# An antibody Fv against a cupin domain

The target is a cupin type-2 domain-containing protein from Paenibacillaceae.

Target sequence (residues unprefixed): MEKRSLDEIREFAEDRFRKSVLFEGDGFASFVLHFMPGQALPAHRHPGAELEALVWEGSGVFTVDGKETEAFAGDAVRCGGEELFSFRNTGDGPCRLYVVLVKRSAPNGDHPG

Starting Fv (heavy chain H:, light chain L:, each numbered sequentially): VH: QVQLQESGPGLVKPSETLSLTCTVSGSSLSLLGVHWVRQPPGKGLEGLGVIYGSDYTAYNSALMSRVTISKDNSKSQVSLKMSSLTAADTAVYYCAREEFIGPLLVWGQGTTVTVSS VL: DIQMTQSPSSLSASLGDRVTISCSASQGIYDNLNWYQQKPDGTVKLLIYYADFLESGVPSRFSGSGSGTDYTLTISSLQPEDIATYYCQQSFDNPVTFGGGTKLEIK

The predicted pose of the binder on its target:
Amino acid sequence: MEKRSLDEIREFAEDRFRKSVLFEGDGFASFVLHFMPGQALPAHRHPGAELEALVWEGSGVFTVDGKETEAFAGDAVRCGGEELFSFRNTGDGPCRLYVVLVKRSAPNGDHPG
Amino acid sequence: QVQLQESGPGLVKPSETLSLTCTVSGSSLSLLGVHWVRQPPGKGLEGLGVIYGSDYTAYNSALMSRVTISKDNSKSQVSLKMSSLTAADTAVYYCAREEFIGPLLVWGQGTTVTVSS
Amino acid sequence: DIQMTQSPSSLSASLGDRVTISCSASQGIYDNLNWYQQKPDGTVKLLIYYADFLESGVPSRFSGSGSGTDYTLTISSLQPEDIATYYCQQSFDNPVTFGGGTKLEIK
């Protein structure tokens, strides 16, 4: 068993969002993303994985395949690995996301023609 | 601190299969992608393909019939195999691990492969 | 695969000059554009990611800009240690692809 407190990994920067790795293992990874107001996680995908994110502190806007959803502390979102995922801190204070990536059951690993 | 190291033969013959290994140290393999990138002498960087911890792979379309990327989690290794070698496959071969939003942040030192009779 | 077109292929400039390098993608890449520096010894280092984010430890004379398909790397005041080849690279879609490179020399 491993335990870590979010207060131990609180990291913000003035110039960009910060990522702190919480746990990594076979088939999963978890981390905390830190956003000062206006900072954003760029749009990207996680092939072969699913993403689940919880707004732990603050608020912001998730964008998934162009669809925006406002989220507040306590809200969680789930995103498939083929979806284009991003987040922006649209609030006035700091925002933290707790994020987990989980391996999906065997998608087609070969590049489809 | 994550580090990548390529290993494999430096000299191989035409028509044979190249086998290279990328060893990841400082952590286990992750869900983030490990890419193979090569550079022929005097030329630019060319991405060969990627494998993710999910076993998802994608390959350079010009090379995909000859390239296979695989992993061994117990050894923290990613392998590149490339069949039907020619002199045009002479290059420095790098492995690189992407960061959360896709840049290739951690690069190996590269290993030189010469394809010659 | 997304084609990346980089220009110029080589560039000669004086110390202190402002240098710009252009990169164009065959489709929109939503700012998933990265810049790398390759030193003469072959070492590759990330400079800029997501079009305009400066990687930790990279001198502030480096900057990136652009959107959509067109991106630019700028060195505001060229220094001797900036002798290198520079590559743009898209990370929007797999496989990742690189521009042809820009070899930078100092006059």

All structures and outcomes here are computed predictions about the interface, not measurements.

## CDR-H3 and the surrounding loops

Problem: Is predicted binding preserved in the H:F100S variant?

Solution: No, it is greatly reduced. In CDR-H3, H:F100 rests against K19, F31, L33 and H46, a largely greasy and aromatic patch. With serine, the model cannot place the antibody reliably, probably because so small and polar a side chain leaves that patch uncovered. The starting design remains the parent sequence, the baseline for each trial until a variant beats it.

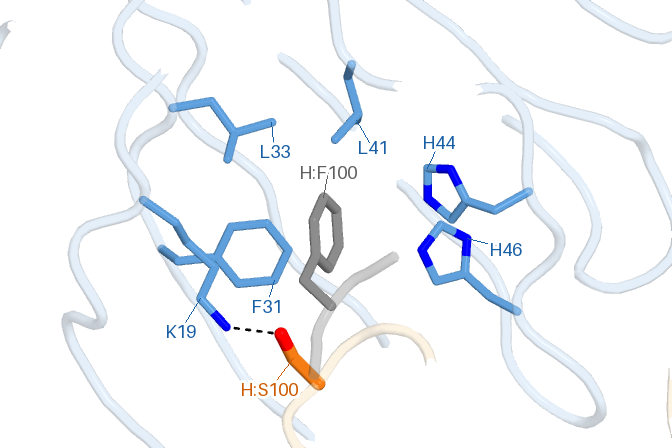
H:F100S near K19, F31, L33 and H46, with the old side chain in gray, the new one in orange and target residues in blue. Here and below, any dashes link polar atoms that lie close in one sampled model; the description keeps to bonds found in a majority of the models.

Problem: How does predicted affinity change with H:F100Q and L:F92D together?

Solution: It falls sharply, and the pose becomes uncertain. H:F100 covered the F31 patch, while L:F92 in CDR-L3 lay against L84. Both rings give way to polar groups that are costly to bury, though this trial cannot divide the blame. Neither mutation is kept.

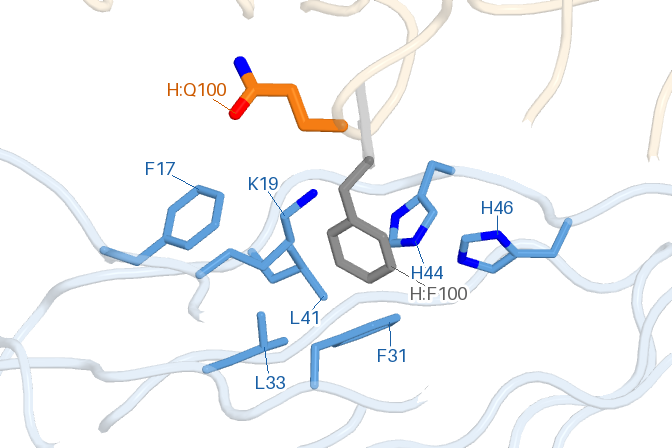
H:F100Q, laid onto the earlier design's pose, near K19, F31, L33 and H46.

Problem: Is H:S30H with H:T57D an upgrade?

Solution: No, more of a predicted sidegrade. In CDR-H1, H:S30 sat against E24, whereas histidine only grazes E24 and G25. In CDR-H2, H:T57 had no stable partner, and aspartate just brushes G113. H:S54 loses its hydrogen bond to the P47 backbone, apparently at little cost. The parent sequence stays.

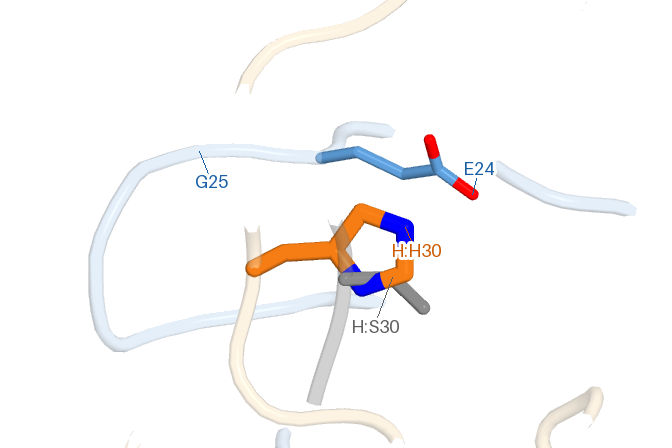
H:S30H beside E24 and G25.

Problem: Would you expect H:F100T to help this binder engage the target?

Solution: No, it should hinder engagement. Threonine hydrogen-bonds to K19, and neighbouring H:I101 now leans on that lysine too. However, the ring's packing with F31, L33 and H46 is gone, as is the bond from H:S54 to P47. The polar contact seems a poor trade for buried surface, and the mutation is dropped.

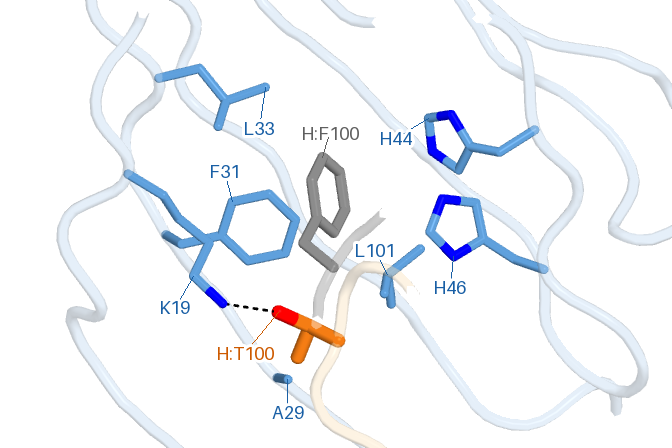
H:F100T among K19, F31, L33 and H46.

Problem: Does predicted binding survive H:F100Y combined with H:I101T?

Solution: No, it drops steeply, with no trustworthy pose. Tyrosine retains the ring that met F31 and L33 but adds a hydroxyl. Threonine shortens and polarizes the side chain that covered F17 and L41. Either could upset a hydrophobic patch, so tyrosine alone cannot be judged. Both are discarded.

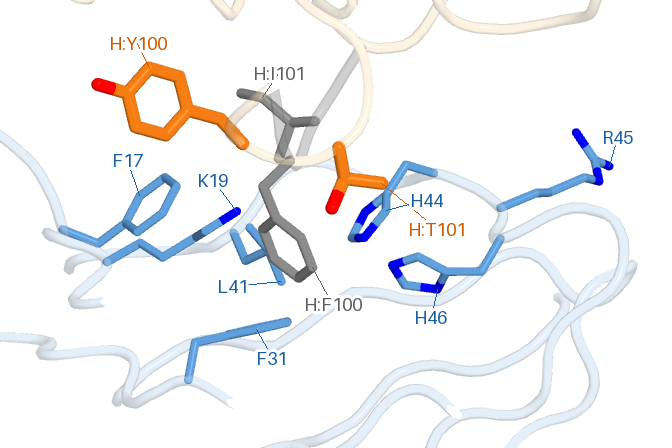
H:F100Y and H:I101T near F17, K19, F31 and L41.

Problem: What happens to predicted affinity with H:F100E?

Solution: It falls, and the mutation is set aside. Glutamate could in principle pair with K19, but no dependable pose emerges to show that. As with serine and threonine, the likely cost is losing a broad nonpolar surface against F31 and L33.

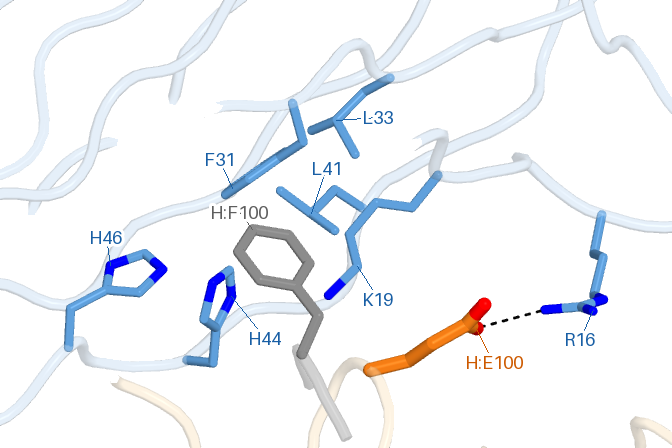
H:F100E near K19, F31, L33 and H46.

## CDR-H2 and the edges of the site

Problem: Is H:Y52R an upgrade?

Solution: No, a predicted downgrade, so tyrosine stays. H:Y52 lies against P47, and aromatic faces make good partners for proline rings. Arginine substitutes a flexible, charged chain, which plausibly fits less well, although the variant's placement is too uncertain to confirm this.

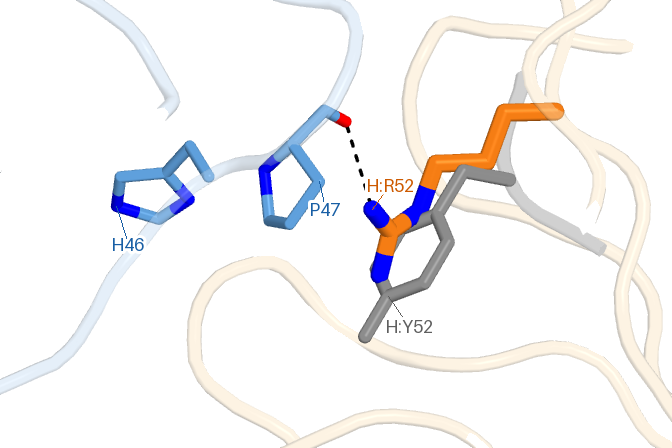
H:Y52R beside H46 and P47.

Problem: Should H:D55T with L:L54V help engagement?

Solution: No, predicted engagement seems unaffected. Threonine gives up the salt bridge from H:D55 to K103, and H:S54 loses hold of P47 and G48. On the other hand, framework H:K71 no longer sits near the like charge of K103. In CDR-L2, where L:L54 only skimmed R16, valine bonds to it through the backbone. These changes may cancel, and neither mutation is adopted.

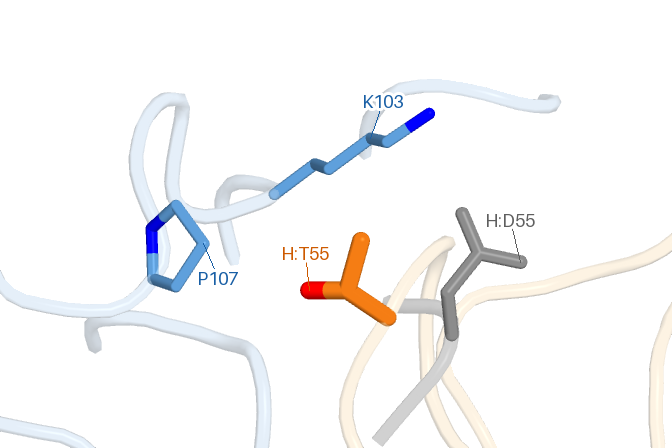
H:D55T near K103 and P107.

Problem: Is predicted binding preserved with H:L29K and H:G53K?

Solution: No, it is much reduced, and the model settles on no reliable pose. H:L29 had only slight contact with G25, and H:G53 with K103. Lysine at H:53 may bring crowding and repulsion from K103, while lysine at H:29 may disturb its own loop. The causes cannot be separated, and both mutations are dropped.

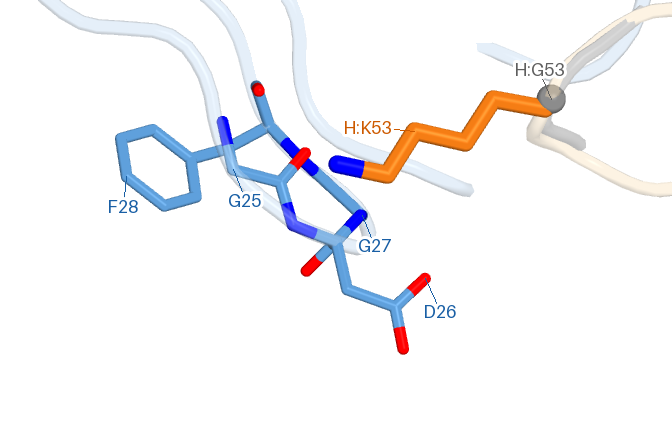
H:G53K, laid onto the earlier design's pose, near G25, D26, G27 and F28.

## The light-chain face

Problem: How does predicted affinity respond to L:Y30L?

Solution: It rises. In CDR-L1, L:Y30 had no lasting contact, while leucine lightly touches P42, A43 and L84. L:F92 gains a backbone hydrogen bond to R45, and H:K71 is no longer close to K103, although H:S54 loses its bond to P47. The smaller side chain may let the light chain seat better. This variant becomes the parent sequence.

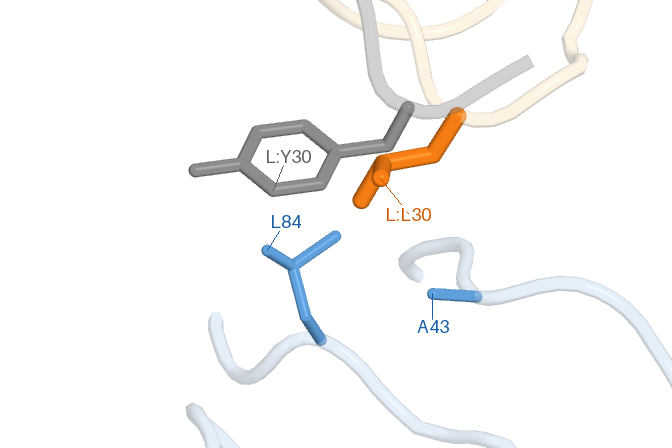
L:Y30L beside A43 and L84.

Problem: Is L:Y50F with L:F92Y an upgrade?

Solution: Yes, a predicted upgrade. In CDR-L2, L:Y50 rested on P42, and phenylalanine reaches H44 as well, perhaps fitting more closely without the hydroxyl. L:Y92 keeps both the packing against L84 and the backbone bond to R45. Across the interface, H:S27 gains a hydrogen bond to E24. The credit belongs to the pair, and both enter the parent sequence.

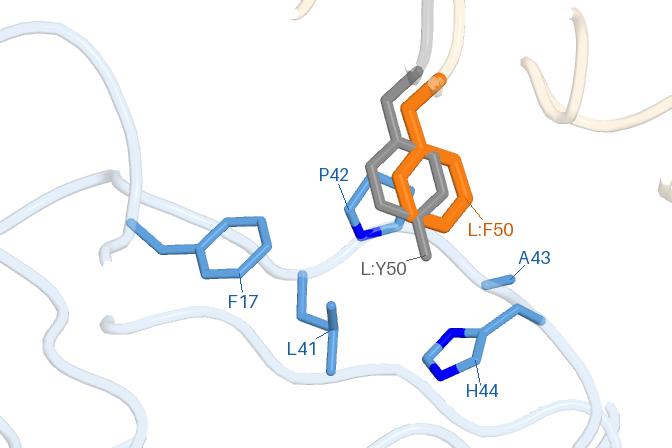
L:Y50F among F17, L41, P42 and H44.

Problem: Would you expect L:F50Y with L:Y92Q to help engagement?

Solution: No, it should hinder engagement severely. L:Y50 keeps P42 but loses H44. Glutamine abandons L84 and the backbone bond, merely brushing R45. H:F100 exchanges E24 and A29 for H46, and H:S27 releases E24. Restoring tyrosine alongside L:F92 would simply recreate the previous parent sequence, so the depth of this fall suggests that the ring at L:92 matters. Neither mutation is kept.

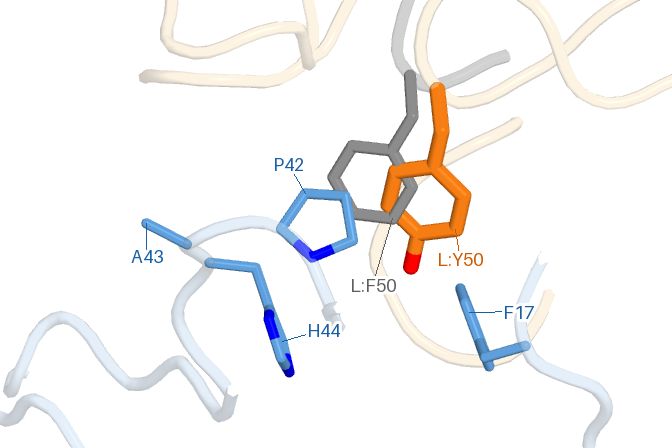
L:F50Y near F17, P42, A43 and H44.

## Around the target's charged residues

Problem: Is predicted binding preserved in the H:E99D variant?

Solution: Yes, essentially preserved. The shorter acid in CDR-H3 still forms a salt bridge with K19, so charge seems to count for more than reach. E24 trades its bond with H:S27 for one with H:S30 and a salt bridge with H:R97, while H:L31 leaves A29. With no net gain, the parent sequence keeps glutamate.

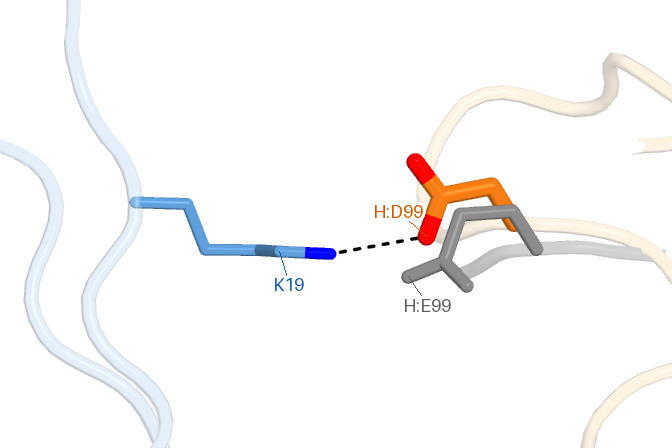
H:E99D beside K19.

Problem: What do L:Y49W and L:F53N together do to predicted affinity?

Solution: It falls. Framework L:Y49 had no consistent partner, and tryptophan now lies against R16 and F17. But L:F53 in CDR-L2 already covered both, along with P42, and asparagine holds none of them. The new ring apparently cannot stand in for the old one, though neither mutation is tested alone. Both are dropped.

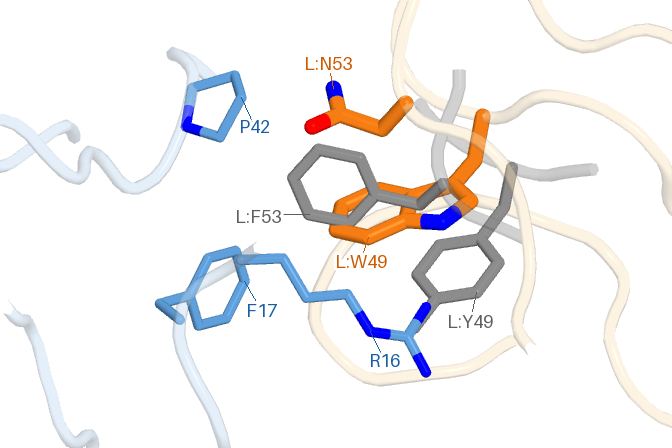
L:F53N and L:Y49W near R16, F17 and P42.

Problem: Is H:D55Y an upgrade?

Solution: No, a predicted downgrade, and it is not retained. In this parent sequence, H:D55 has no stable contact to lose. Tyrosine only grazes S105 and A106, while H:S54 comes away from G48. Since threonine was tolerated in an earlier pair, bulk seems a likelier problem than the missing charge.

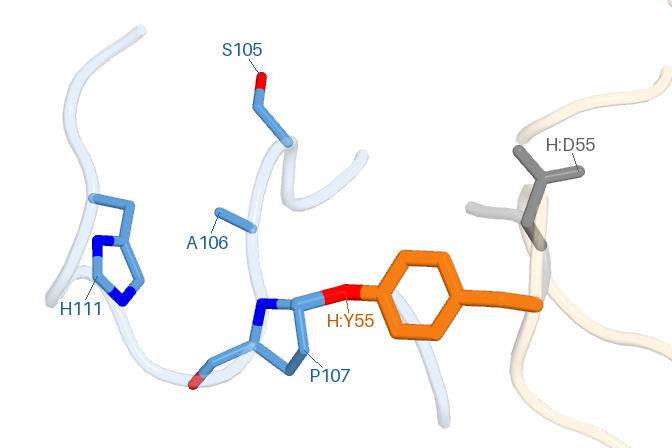
H:D55Y near S105, A106, P107 and H111.

## CDR-H3 and the light-chain loops

Problem: Would you expect H:G102P to help engagement?

Solution: Yes, it should help. Neither glycine nor proline makes a steady target contact here, but the neighbours change. H:F100 gains H46 and P47, and H:P103 settles against H44, while H:L31 loses G27, L101 and V102. Proline restricts the backbone and may hold CDR-H3 in a shape suited to this target loop. The mutation joins the parent sequence.

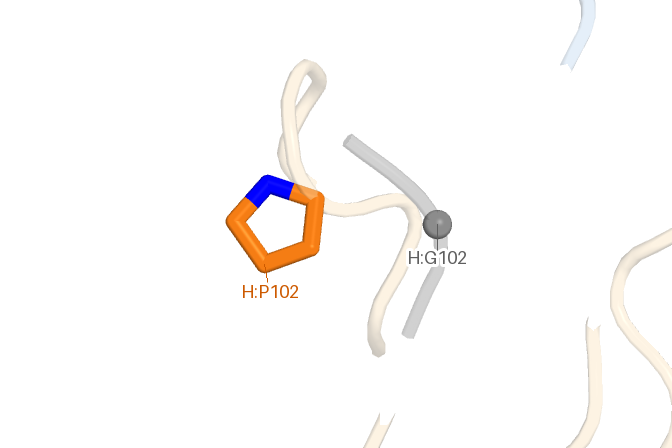
H:G102P, with the old binder laid onto the new pose and no target residue close enough to be drawn.

Problem: Is predicted binding preserved with H:I101P and L:L54D?

Solution: No, it is reduced. H:I101 now covers K19, F31, L33, L41 and H46, with a backbone hydrogen bond to K19. Proline, which has no amide hydrogen, loses that bond and the H46 contact, and H:F100 leaves P47. L:D54 keeps leucine's backbone bond to R16 and adds a salt bridge, while CDR-H1 reshuffles its contacts. The central losses probably outweigh the peripheral gain, and both mutations are discarded.

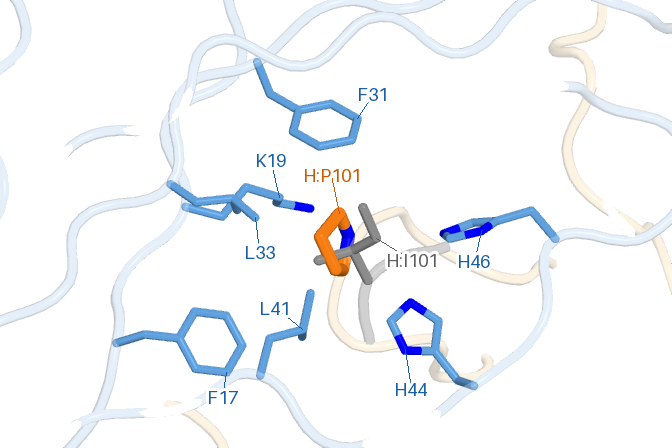
H:I101P among K19, F31, L33, L41 and H46.

Problem: How does predicted affinity change with H:R97T and L:L30A?

Solution: It holds steady. At the base of CDR-H3, neither arginine nor threonine has a lasting partner. L:L30, by now resting on L84, gives way to an alanine that skims A43, and H:F100 loses P47. Perhaps the earlier gain at L:30 owes more to removing tyrosine than to leucine's packing. The parent sequence stays.

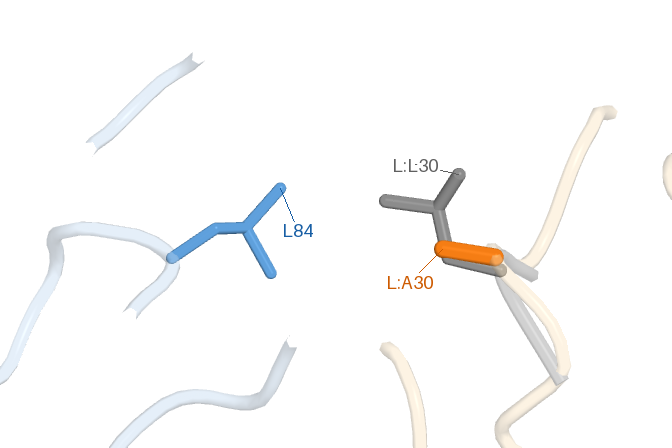
L:L30A beside L84.

## The whole interface

The best design carries H:G102P, L:Y30L, L:Y50F and L:F92Y. It has a confidently modelled interface and is predicted to bind far better than the starting Fv.

Final sequence: VH: QVQLQESGPGLVKPSETLSLTCTVSGSSLSLLGVHWVRQPPGKGLEGLGVIYGSDYTAYNSALMSRVTISKDNSKSQVSLKMSSLTAADTAVYYCAREEFIPPLLVWGQGTTVTVSS VL: DIQMTQSPSSLSASLGDRVTISCSASQGILDNLNWYQQKPDGTVKLLIYFADFLESGVPSRFSGSGSGTDYTLTISSLQPEDIATYYCQQSYDNPVTFGGGTKLEIK

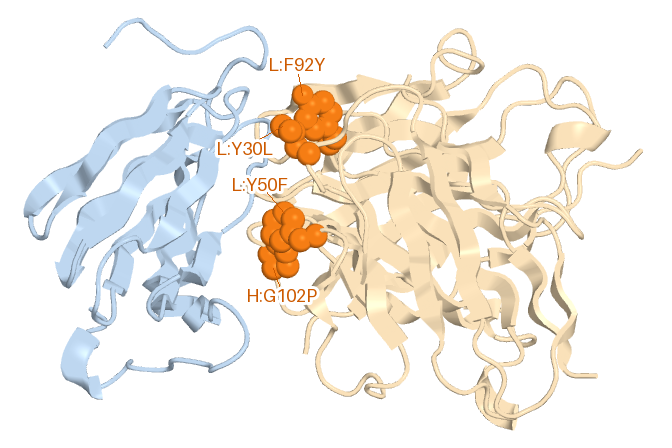
The final complex, with the target in pale blue, the binder in pale orange and side chains that differ from the start as orange spheres.

What does this target want? The predictions favor a hydrophobic CDR-H3 tip. H:I101 covers F31, L33 and L41, H:F100 meets H46, P47 and L101, and both bond to K19 through their backbones. Proline at H:102 appears to support this arrangement.

Around that centre, the predictions favor aromatic rings: H:Y52 and H:Y56 on P47, L:F50 and L:F53 around F17 and P42, and L:Y92 on L84. H:L31 adds nonpolar packing at F28 and A29, while L:N32 and L:Y92 supply hydrogen bonds to A43 and R45. Leucine or alanine appears to suit L:30, and either acid suits H:99.

The predictions argue against small or polar replacements for H:F100, arginine at H:52 and tyrosine at H:55. Evidence from paired mutations also cautions against losing the rings at L:53 or L:92, putting proline or threonine at H:101, and adding lysines at H:29 and H:53. In these models, a new salt bridge or hydrogen bond does not make up for disturbing the hydrophobic centre.